# Shaping a minibinder against an AbiEii toxin

## The starting design and its pose

The starting design was a 69-residue minibinder with four strands and a helix. Its target was the nucleotidyltransferase AbiEii toxin of a type IV toxin-antitoxin system from Actinomycetes.

Target sequence: MPASIARAQLKLQLDVSLGDPITPEPQLIAYQQLLEAGTFTILGYPLATVIAEKLSTAIELGDLNTRDRDYGDLYRLLRANTLRADEVFRALEATAAHRQITLRPLSSSITDLPQQRQPSYTAWLRRQGPAAIGYPTSFADAVAVITAFADPLISGEARGKHWDPENARWT

Starting binder: MEKLYEFTLDGYNVTVYDDDGEVAFLIKSVDPDDPDGNYLFFLSLPLDKATEEEQKAIAEQIIENFFLQ

Predicted complex (target, then binder):
């Protein structure tokens, strides 16, 4: 029997997330489908916005950050995607302005985080099961990639460049 | 989130992720000069409630309705 998916009726609803930048705003789409699960929602964000939100939190919380998953998510996104510095920086400026955060190099906001959070990060990796293979075992290695991304972006050294996910550098 | 697979449809690359047990799509133009950028879509749809074929059909709907108006 062929899959029973017909093209679902798509209803577009605009949803503004609390605390999120508005450029462009997330869109809530009520997607009615023929699947057994009934309806579900779709929220779409520019990738630059998702990265900017996670970076803003990381800069704001510094060594107090307990969101090991945010670093894991950033690591996976940064090792898989080419990104334009100017687009990500605009999103980061908008996020920081909305949250009233002073942008500073991520490396200046953290000193002890990798060592302090390593046990919690390890526990989080174990909960990922087989998916853990896509993350570094060392939390410091994950943090190093995120700082290599964030610091030149914030300093302006990345202006006009694109992120090379294979080599984890701005080019 | 964990990459599960990827495919190309109508000039867009779609990467499908497992986002804590739910479907997420990264959709980006194959044209590196496309000014619209890349979009990450989070679905409130458990992975065990949609087959890969159904996931692809949903991504096609997003592309048709969000990008190809």
């Amino acid at each position: 029997m062929p899959a029973s998916i017909a093209r679902a009726q798509l209803k577009l609803q605009l949803d503004v997330s609390l605390g999120d930048p508005i450029t462009p705003e997330p869109q809530l789409i009520a997607y009615q489908q023929l699947l057994e699960a009934g309806t579900f929602t779709i929220l779409g964000y520019p990738l630059a916005t998702v990265i900017a939100e996670k970076l803003s939190t990381a800069i704001e919380l510094g060594d107090l950050n307990t969101r090991d998953r945010d670093y894991g998510d950033l690591y996976r996104l940064l090792r898989a995607n080419t990104l334009r510095a100017d687009e990500v920086f605009r999103a980061l400026e908008a996020t920081a302005a909305h949250r009233q955060i002073t942008l500073r190099p991520l490396s200046s906001s953290i000193t002890d985080l990798p060592q302090q959070r390593q046990p919690s990060y390890t526990a989080w990796l174990r909960r990922q099961g087989p998916a853990a293979i896509g993350y570094p075992t060392s939390f410091a290695d994950a943090v190093a990639v995120i700082t290599a991304f964030a610091d030149p972006l914030i300093s302006g050294e990345a202006r006009g460049k694109h992120w090379d996910p294979e080599n984890a550098r701005w080019t | 989130m964990e990459k599960l697979y990827e495919f190309t449809l109508d000039g867009y690359n779609v990467t499908v992720y497992d986002d804590d047990g739910e479907v997420a799509f990264l959709i980006k133009s194959v044209d590196p000069d496309d000014p619209d950028g890349n979009y990450l879509f989070f679905l409130s749809l458990p992975l065990d409630k949609a087959t890969e074929e159904e996931q692809k059909a949903i991504a096609e709907q997003i592309i048709e309705n969000f990008f190809l108006q």

All structures and binding outcomes here are predictions, with no affinity measurements behind them.

The binder's fourth strand and the residue after it paired with the target's backbone at T41, L43, Y45 and L47. Its helix lay against target Y31, F40 and I42. Elsewhere, binder D19 and D20 formed salt bridges with target R69, and the backbone of binder M1 hydrogen-bonded to target D73 and Y135.

Each design was made from the running best and compared with it. Changed residues always belong to the binder.

## The loops and the sheet

Introduced into the starting design, D33→M and K49→H produced no net change in predicted binding. Loop position 33 had no lasting contact in either form. The histidine gave up the lysine's contact with target A37, which suggests that this contact mattered little. The start remained the running best.

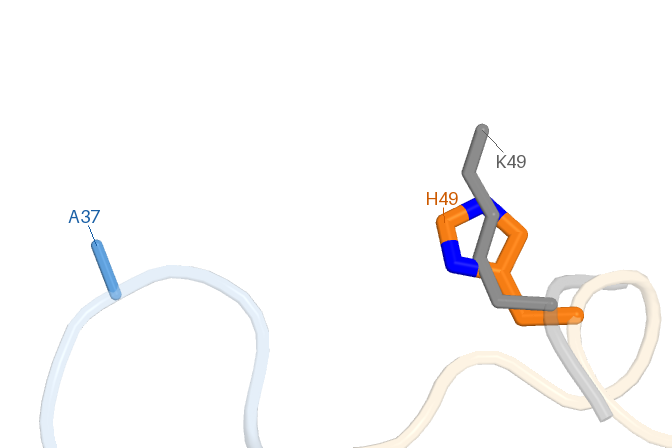
K49→H beside target A37, with the old side chain gray, the new one orange and target residues blue. Throughout, dashed lines are the polar contacts of just the one model drawn; the text goes by what most predictions agree on, which may be fewer bonds.

The next design carried M1→Q and F66→W, and predicted binding worsened. Glutamine only grazed target D73 and Y135, without the earlier backbone hydrogen bonds. On the helix, tryptophan met target V16 where phenylalanine had met target Q27. The loosened N-terminus is a plausible cause, but the changes were not separated.

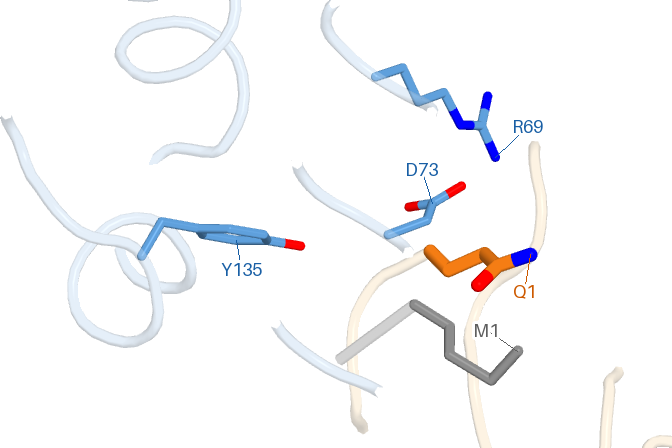
M1→Q with target R69, D73 and Y135.

For L26→P with K28→M, predicted affinity fell steeply. These strand 3 residues had only brushed target L47, A80 and N81, and the new design could not be placed reliably. Proline lacks the backbone NH that a sheet uses, so damage to the binder's own fold is a reasonable inference.

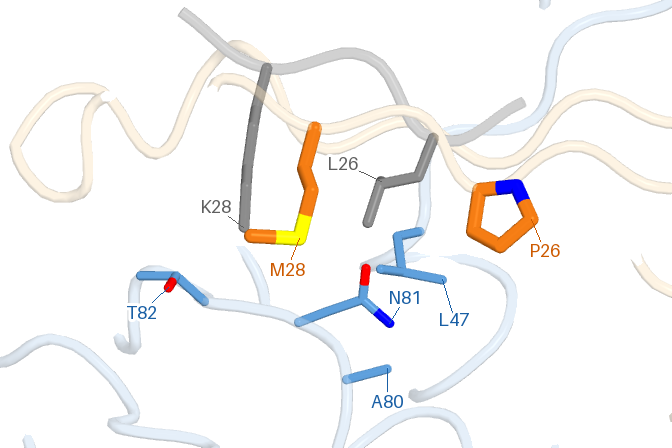
L26→P and K28→M with target L47, A80, N81 and T82.

Together, M1→E, E2→D, E60→A and E64→W produced a loss in predicted binding. E1 made a backbone hydrogen bond to target R76 in place of its former ones, but brought a negative charge close to target D73, probably an unfavorable pairing. D2 still touched target A131, and both helix positions stayed clear of the target.

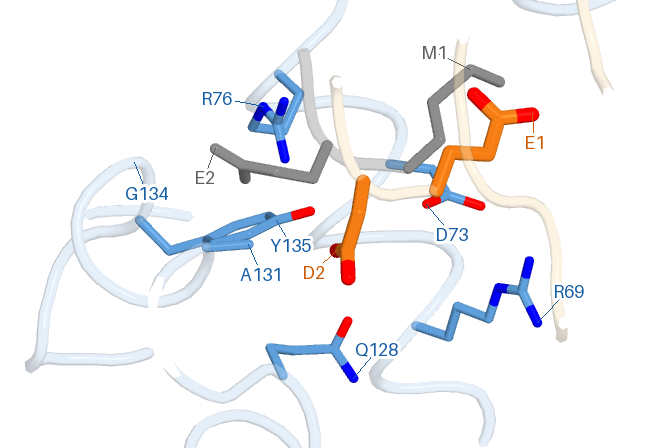
M1→E and E2→D with target R69, D73, R76, A131 and Y135.

## Strand 4 and the target's edge

With G37→V and Y39→Q, modelled binding worsened. Binder Y39, on strand 4, had covered target Y45 and P46, whereas glutamine reached only the tyrosine. Valine at loop position 37 made no lasting contact. Aromatic rings stack well against proline, so losing the ring may explain the decline.

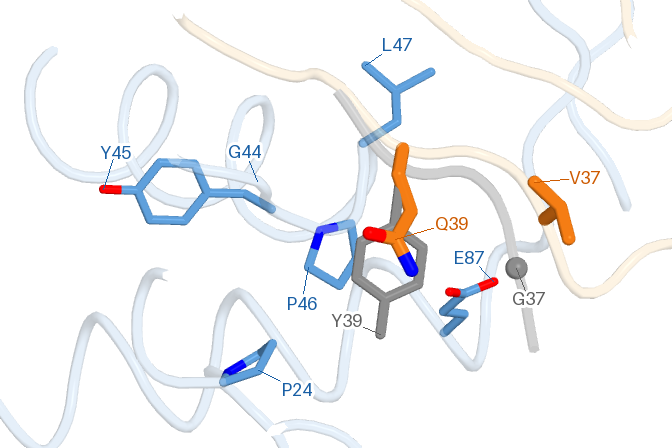
G37→V and Y39→Q with target Y45, P46 and E87.

For M1→D with Y39→I, predicted affinity dropped sharply. No dependable pose emerged, so there were no new contacts to read. The design combined an acid at the position facing target D73 with removal of the ring over target P46, and either could have contributed.

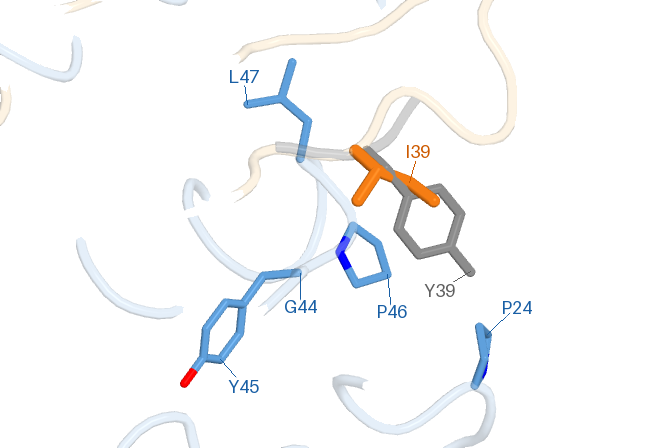
Y39→I with target G44, Y45, P46 and L47.

Introduced into the running best, T15→E and Y39→W produced a gain in predicted binding. Tryptophan kept the contacts with target Y45 and P46 and extended over target G44, where the absence of a side chain leaves room for a broad ring. Position 15, on strand 2, had no lasting contact before or after, making tryptophan the likelier contributor. This design became the running best.

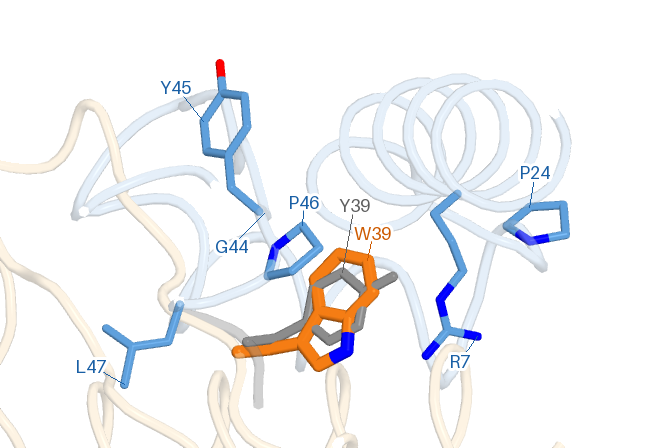
Y39→W with target G44, Y45 and P46.

Next came W39→Y and S44→D, and computed binding worsened greatly. Tyrosine touched target L18 but uncovered target G44. Aspartate kept the backbone pairing with target T41 while losing the serine's additional hydrogen bonds to it. The fall was larger than the preceding gain, which hints that S44→D added a cost of its own.

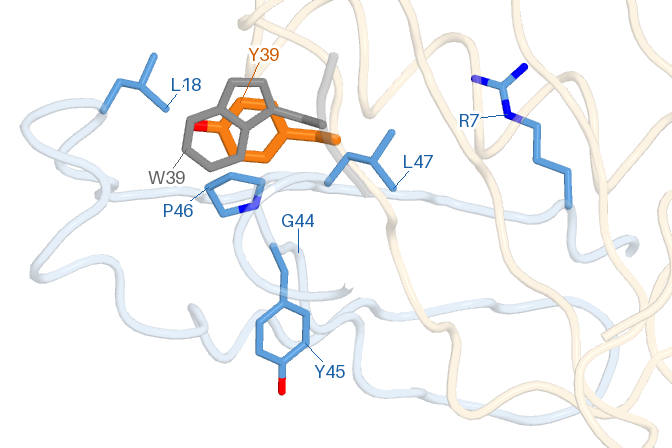
W39→Y with target L18, G44, Y45 and P46.

## The helix and the flanks of the sheet

For K3→Y with E54→R, predicted affinity was about level. On strand 1, tyrosine settled against target R76, which the lysine had only skimmed, and on the helix arginine reached target L35. These added contacts do not explain the flat result, and neither change was kept.

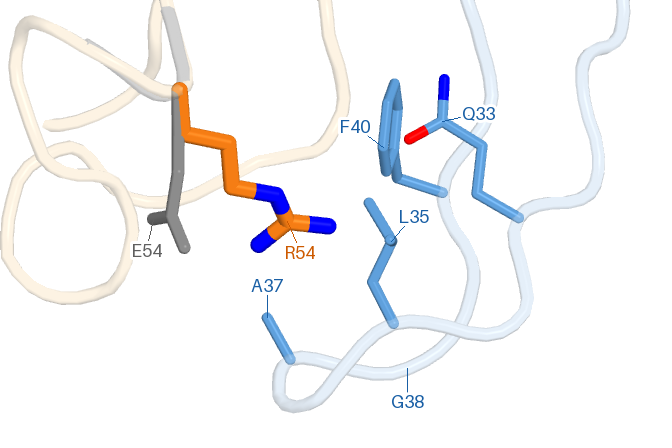
E54→R with target Q33, L35, A37 and F40, the old binder laid onto the new pose.

Combining F42→W, I62→V, F66→L and F67→L produced a large loss in predicted binding. On strand 4, W42 still met target Y45 and V50. On the helix, valine drew back from target I42, L66 exchanged target L14 for V16 and L18, and L67 grazed target L18. The pose shifted, and binder M1 lost its hydrogen bond to target D73. Resizing several hydrophobic residues at once may have disturbed how helix and sheet fitted together.

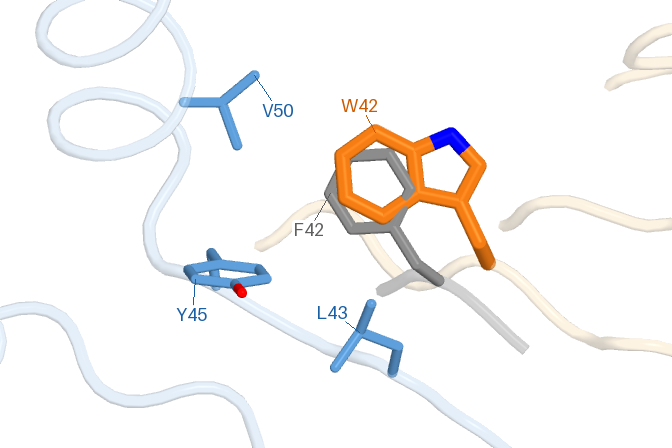
F42→W with target L43, Y45 and V50.

With D19→E and F67→L, predicted binding worsened. The longer acid on strand 2 kept the salt bridge to target R69, and position 67 had no lasting target contact in either form. The contacts leave this loss unexplained.

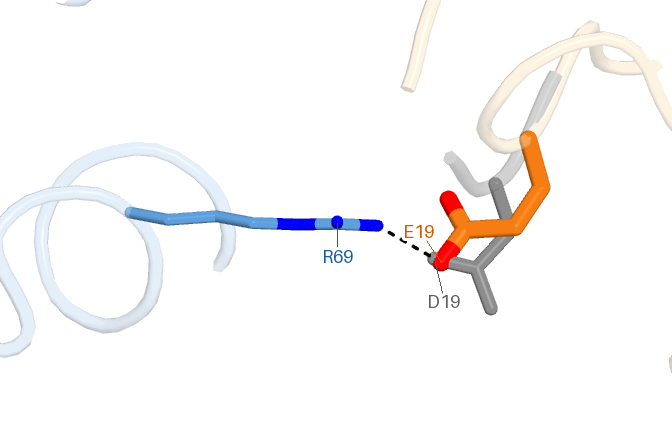
D19→E with target R69.

For P35→L with L40→M, predicted affinity rose. In the loop, proline had scarcely reached target R84, while leucine lay against target T82, L83 and R84. On strand 4, the flexible methionine kept the backbone pairing with target Y45 and the contact with target V50, and added target L47. Either gain in nonpolar contact could have helped, and both changes entered the running best.

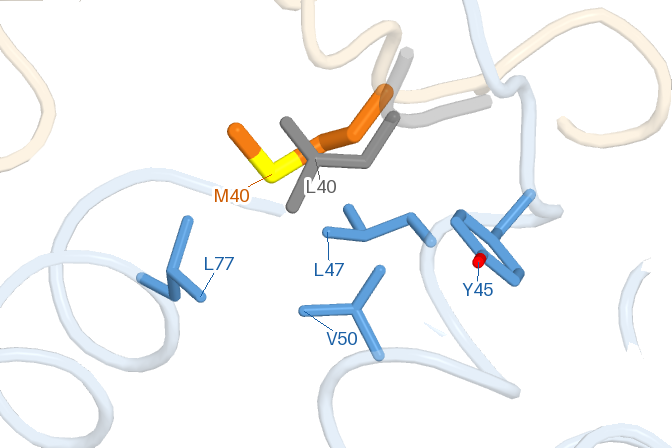
L40→M with target Y45, L47, V50 and L77.

Introduced into that design, W39→E and Q61→E produced a loss in predicted binding. E39 touched target P46 but left target G44 and Y45 uncovered, and binder M40 lost its contact with target L47. E61, on the helix, met target L12. Again, a design without an aromatic ring at 39 fared poorly.

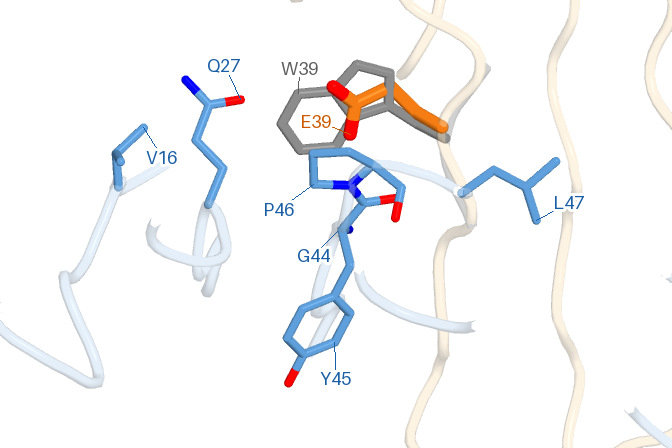
W39→E with target G44, Y45, P46 and L47.

## The face of the sheet and the interface rim

The next changes were K3→F, Y17→F, L43→V and Q61→S, and modelled binding improved. Both phenylalanines lay against target R76, which neither earlier residue had firmly engaged, and binder E15 now formed a salt bridge with it. Arginine suits such company, since its flat, charged end can stack on rings and pair with acids. V43 retained target F40 and I42, while S61 met target Y31.

Because a ring at position 3 had earlier brought no net gain, the cluster as a whole is the more plausible explanation, though no change was isolated. This design became the running best.

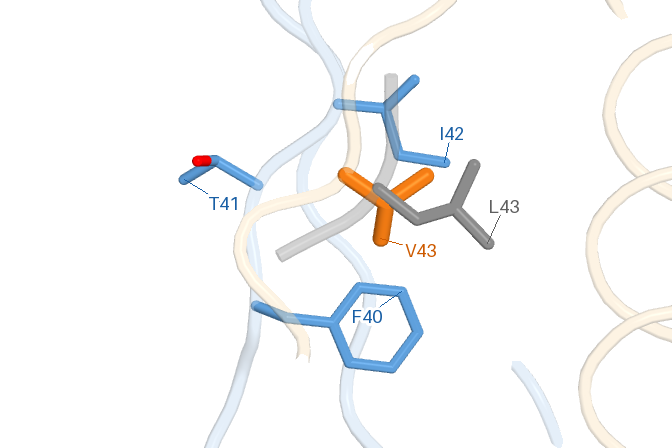
L43→V with target F40, T41 and I42.

For M1→V, E2→D, D20→E and S44→N, predicted affinity went down. Valine kept the backbone hydrogen bond to target D73 but lost methionine's close fit against it, and the shorter D2 withdrew from target Q128. E20 preserved the salt bridge to target R69, and N44 the hydrogen bonds to target T41. The visible losses therefore lay at the N-terminus.

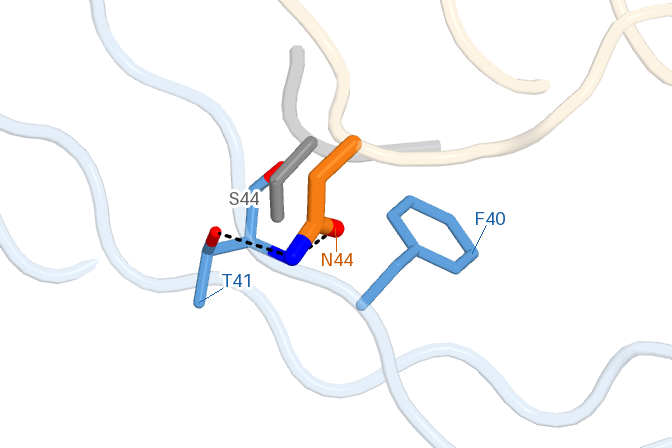
S44→N with target F40 and T41.

Together, K28→S and I62→W produced a loss in predicted binding. Serine was too short to keep the lysine's hydrogen bond to target N81. Tryptophan touched target I29, Y31 and I42, but the backbone hydrogen bond from position 62 to target Y31 disappeared. Extra bulk apparently did not make up for the lost polar contacts.

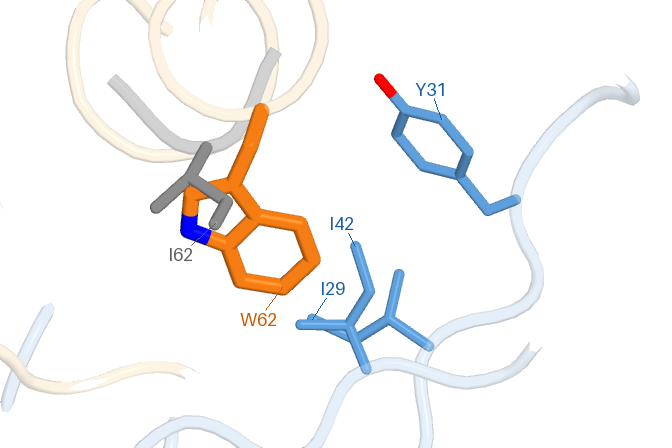
I62→W with target I29, Y31 and I42.

With E2→R and N13→H, computed binding held. Arginine rested against target Q128 as glutamate had, suggesting that charge mattered little there. Position 13, on strand 2, stayed out of contact. The running best was unchanged.

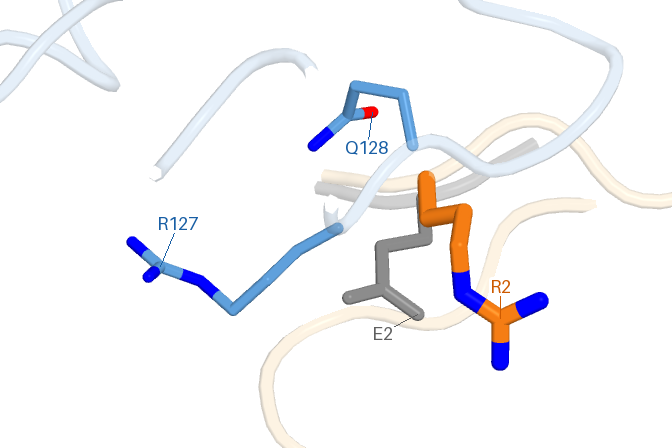
E2→R with target R127 and Q128.

For M1→I, E15→D, L35→G and A57→R, predicted affinity fell. Isoleucine kept its hold on target D73 and added target L77 and Y135, but R57 on the helix found no partner. The shorter D15 lost the salt bridge to target R76, and binder F17 also left that arginine. Glycine gave up target T82 and R84, while binder D36 lost its salt bridge to the latter. These losses probably outweighed the new N-terminal contacts.

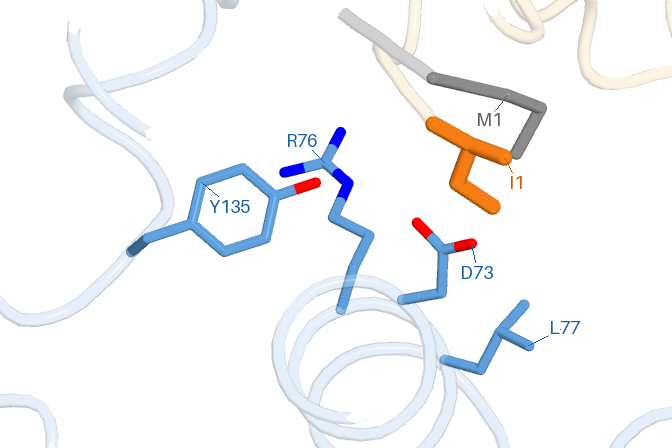
M1→I with target D73, R76, L77 and Y135.

Introduced into the running best, F3→V, E15→D, L26→V and L35→I produced a loss in predicted binding. V3 only brushed target R76, D15 again missed the salt bridge, and binder F17 again lost contact. V26 retreated from target L47, whereas I35 kept target T82 and R84 and added target H162. The dismantled cluster around target R76 is the likeliest cause.

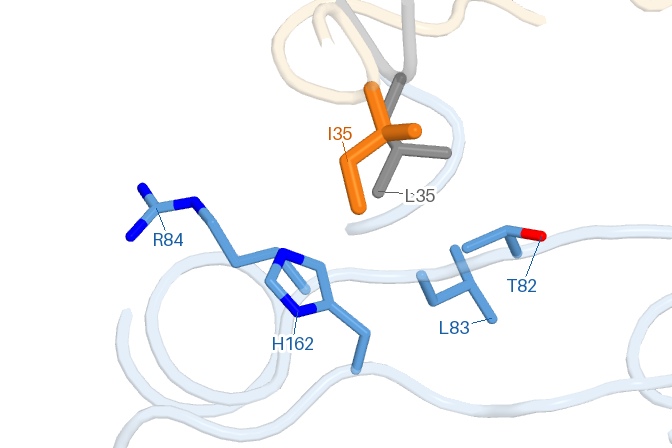
L35→I with target T82, L83, R84 and H162.

## The whole interface

The best design overall carried K3→F, T15→E, Y17→F, P35→L, Y39→W, L40→M, L43→V and Q61→S. It was predicted to bind far better than the start, with a confidently modelled interface.

Final binder: MEFLYEFTLDGYNVEVFDDDGEVAFLIKSVDPDDLDGNWMFFVSLPLDKATEEEQKAIAESIIENFFLQ

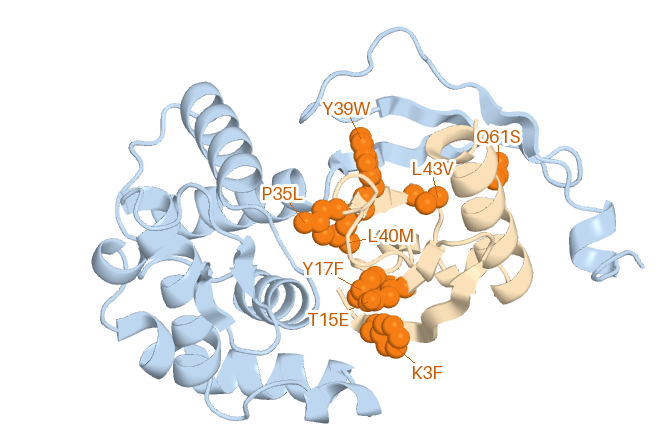
The final complex, with the target pale blue, the binder pale orange and side chains that differ from the start as orange spheres.

The predictions favor a binder anchored by backbone pairing with the target from T41 to L47. Along this edge they favor tryptophan at 39 over target G44, Y45 and P46, methionine at 40 and phenylalanine at 42 against target V50, and serine at 44 hydrogen-bonding to target T41. Hydrophobic residues at 41, 43, 45, 58 and 62 cover target F40 and I42.

Around that anchor, they favor phenylalanines at 3 and 17 with a full-length glutamate at 15 for target R76, and leucine at 35 for target T82 and R84. The best design also retained methionine at 1 by target D73, aspartate at 20 by target R69 and lysine at 28 by target N81.

Although changes always came in groups, the predictions argue against an acid at 1, a nonaromatic residue at 39, aspartate at 15 or 44, proline at 26 within the sheet, and resizing the hydrophobic residues at 42, 62, 66 and 67 together.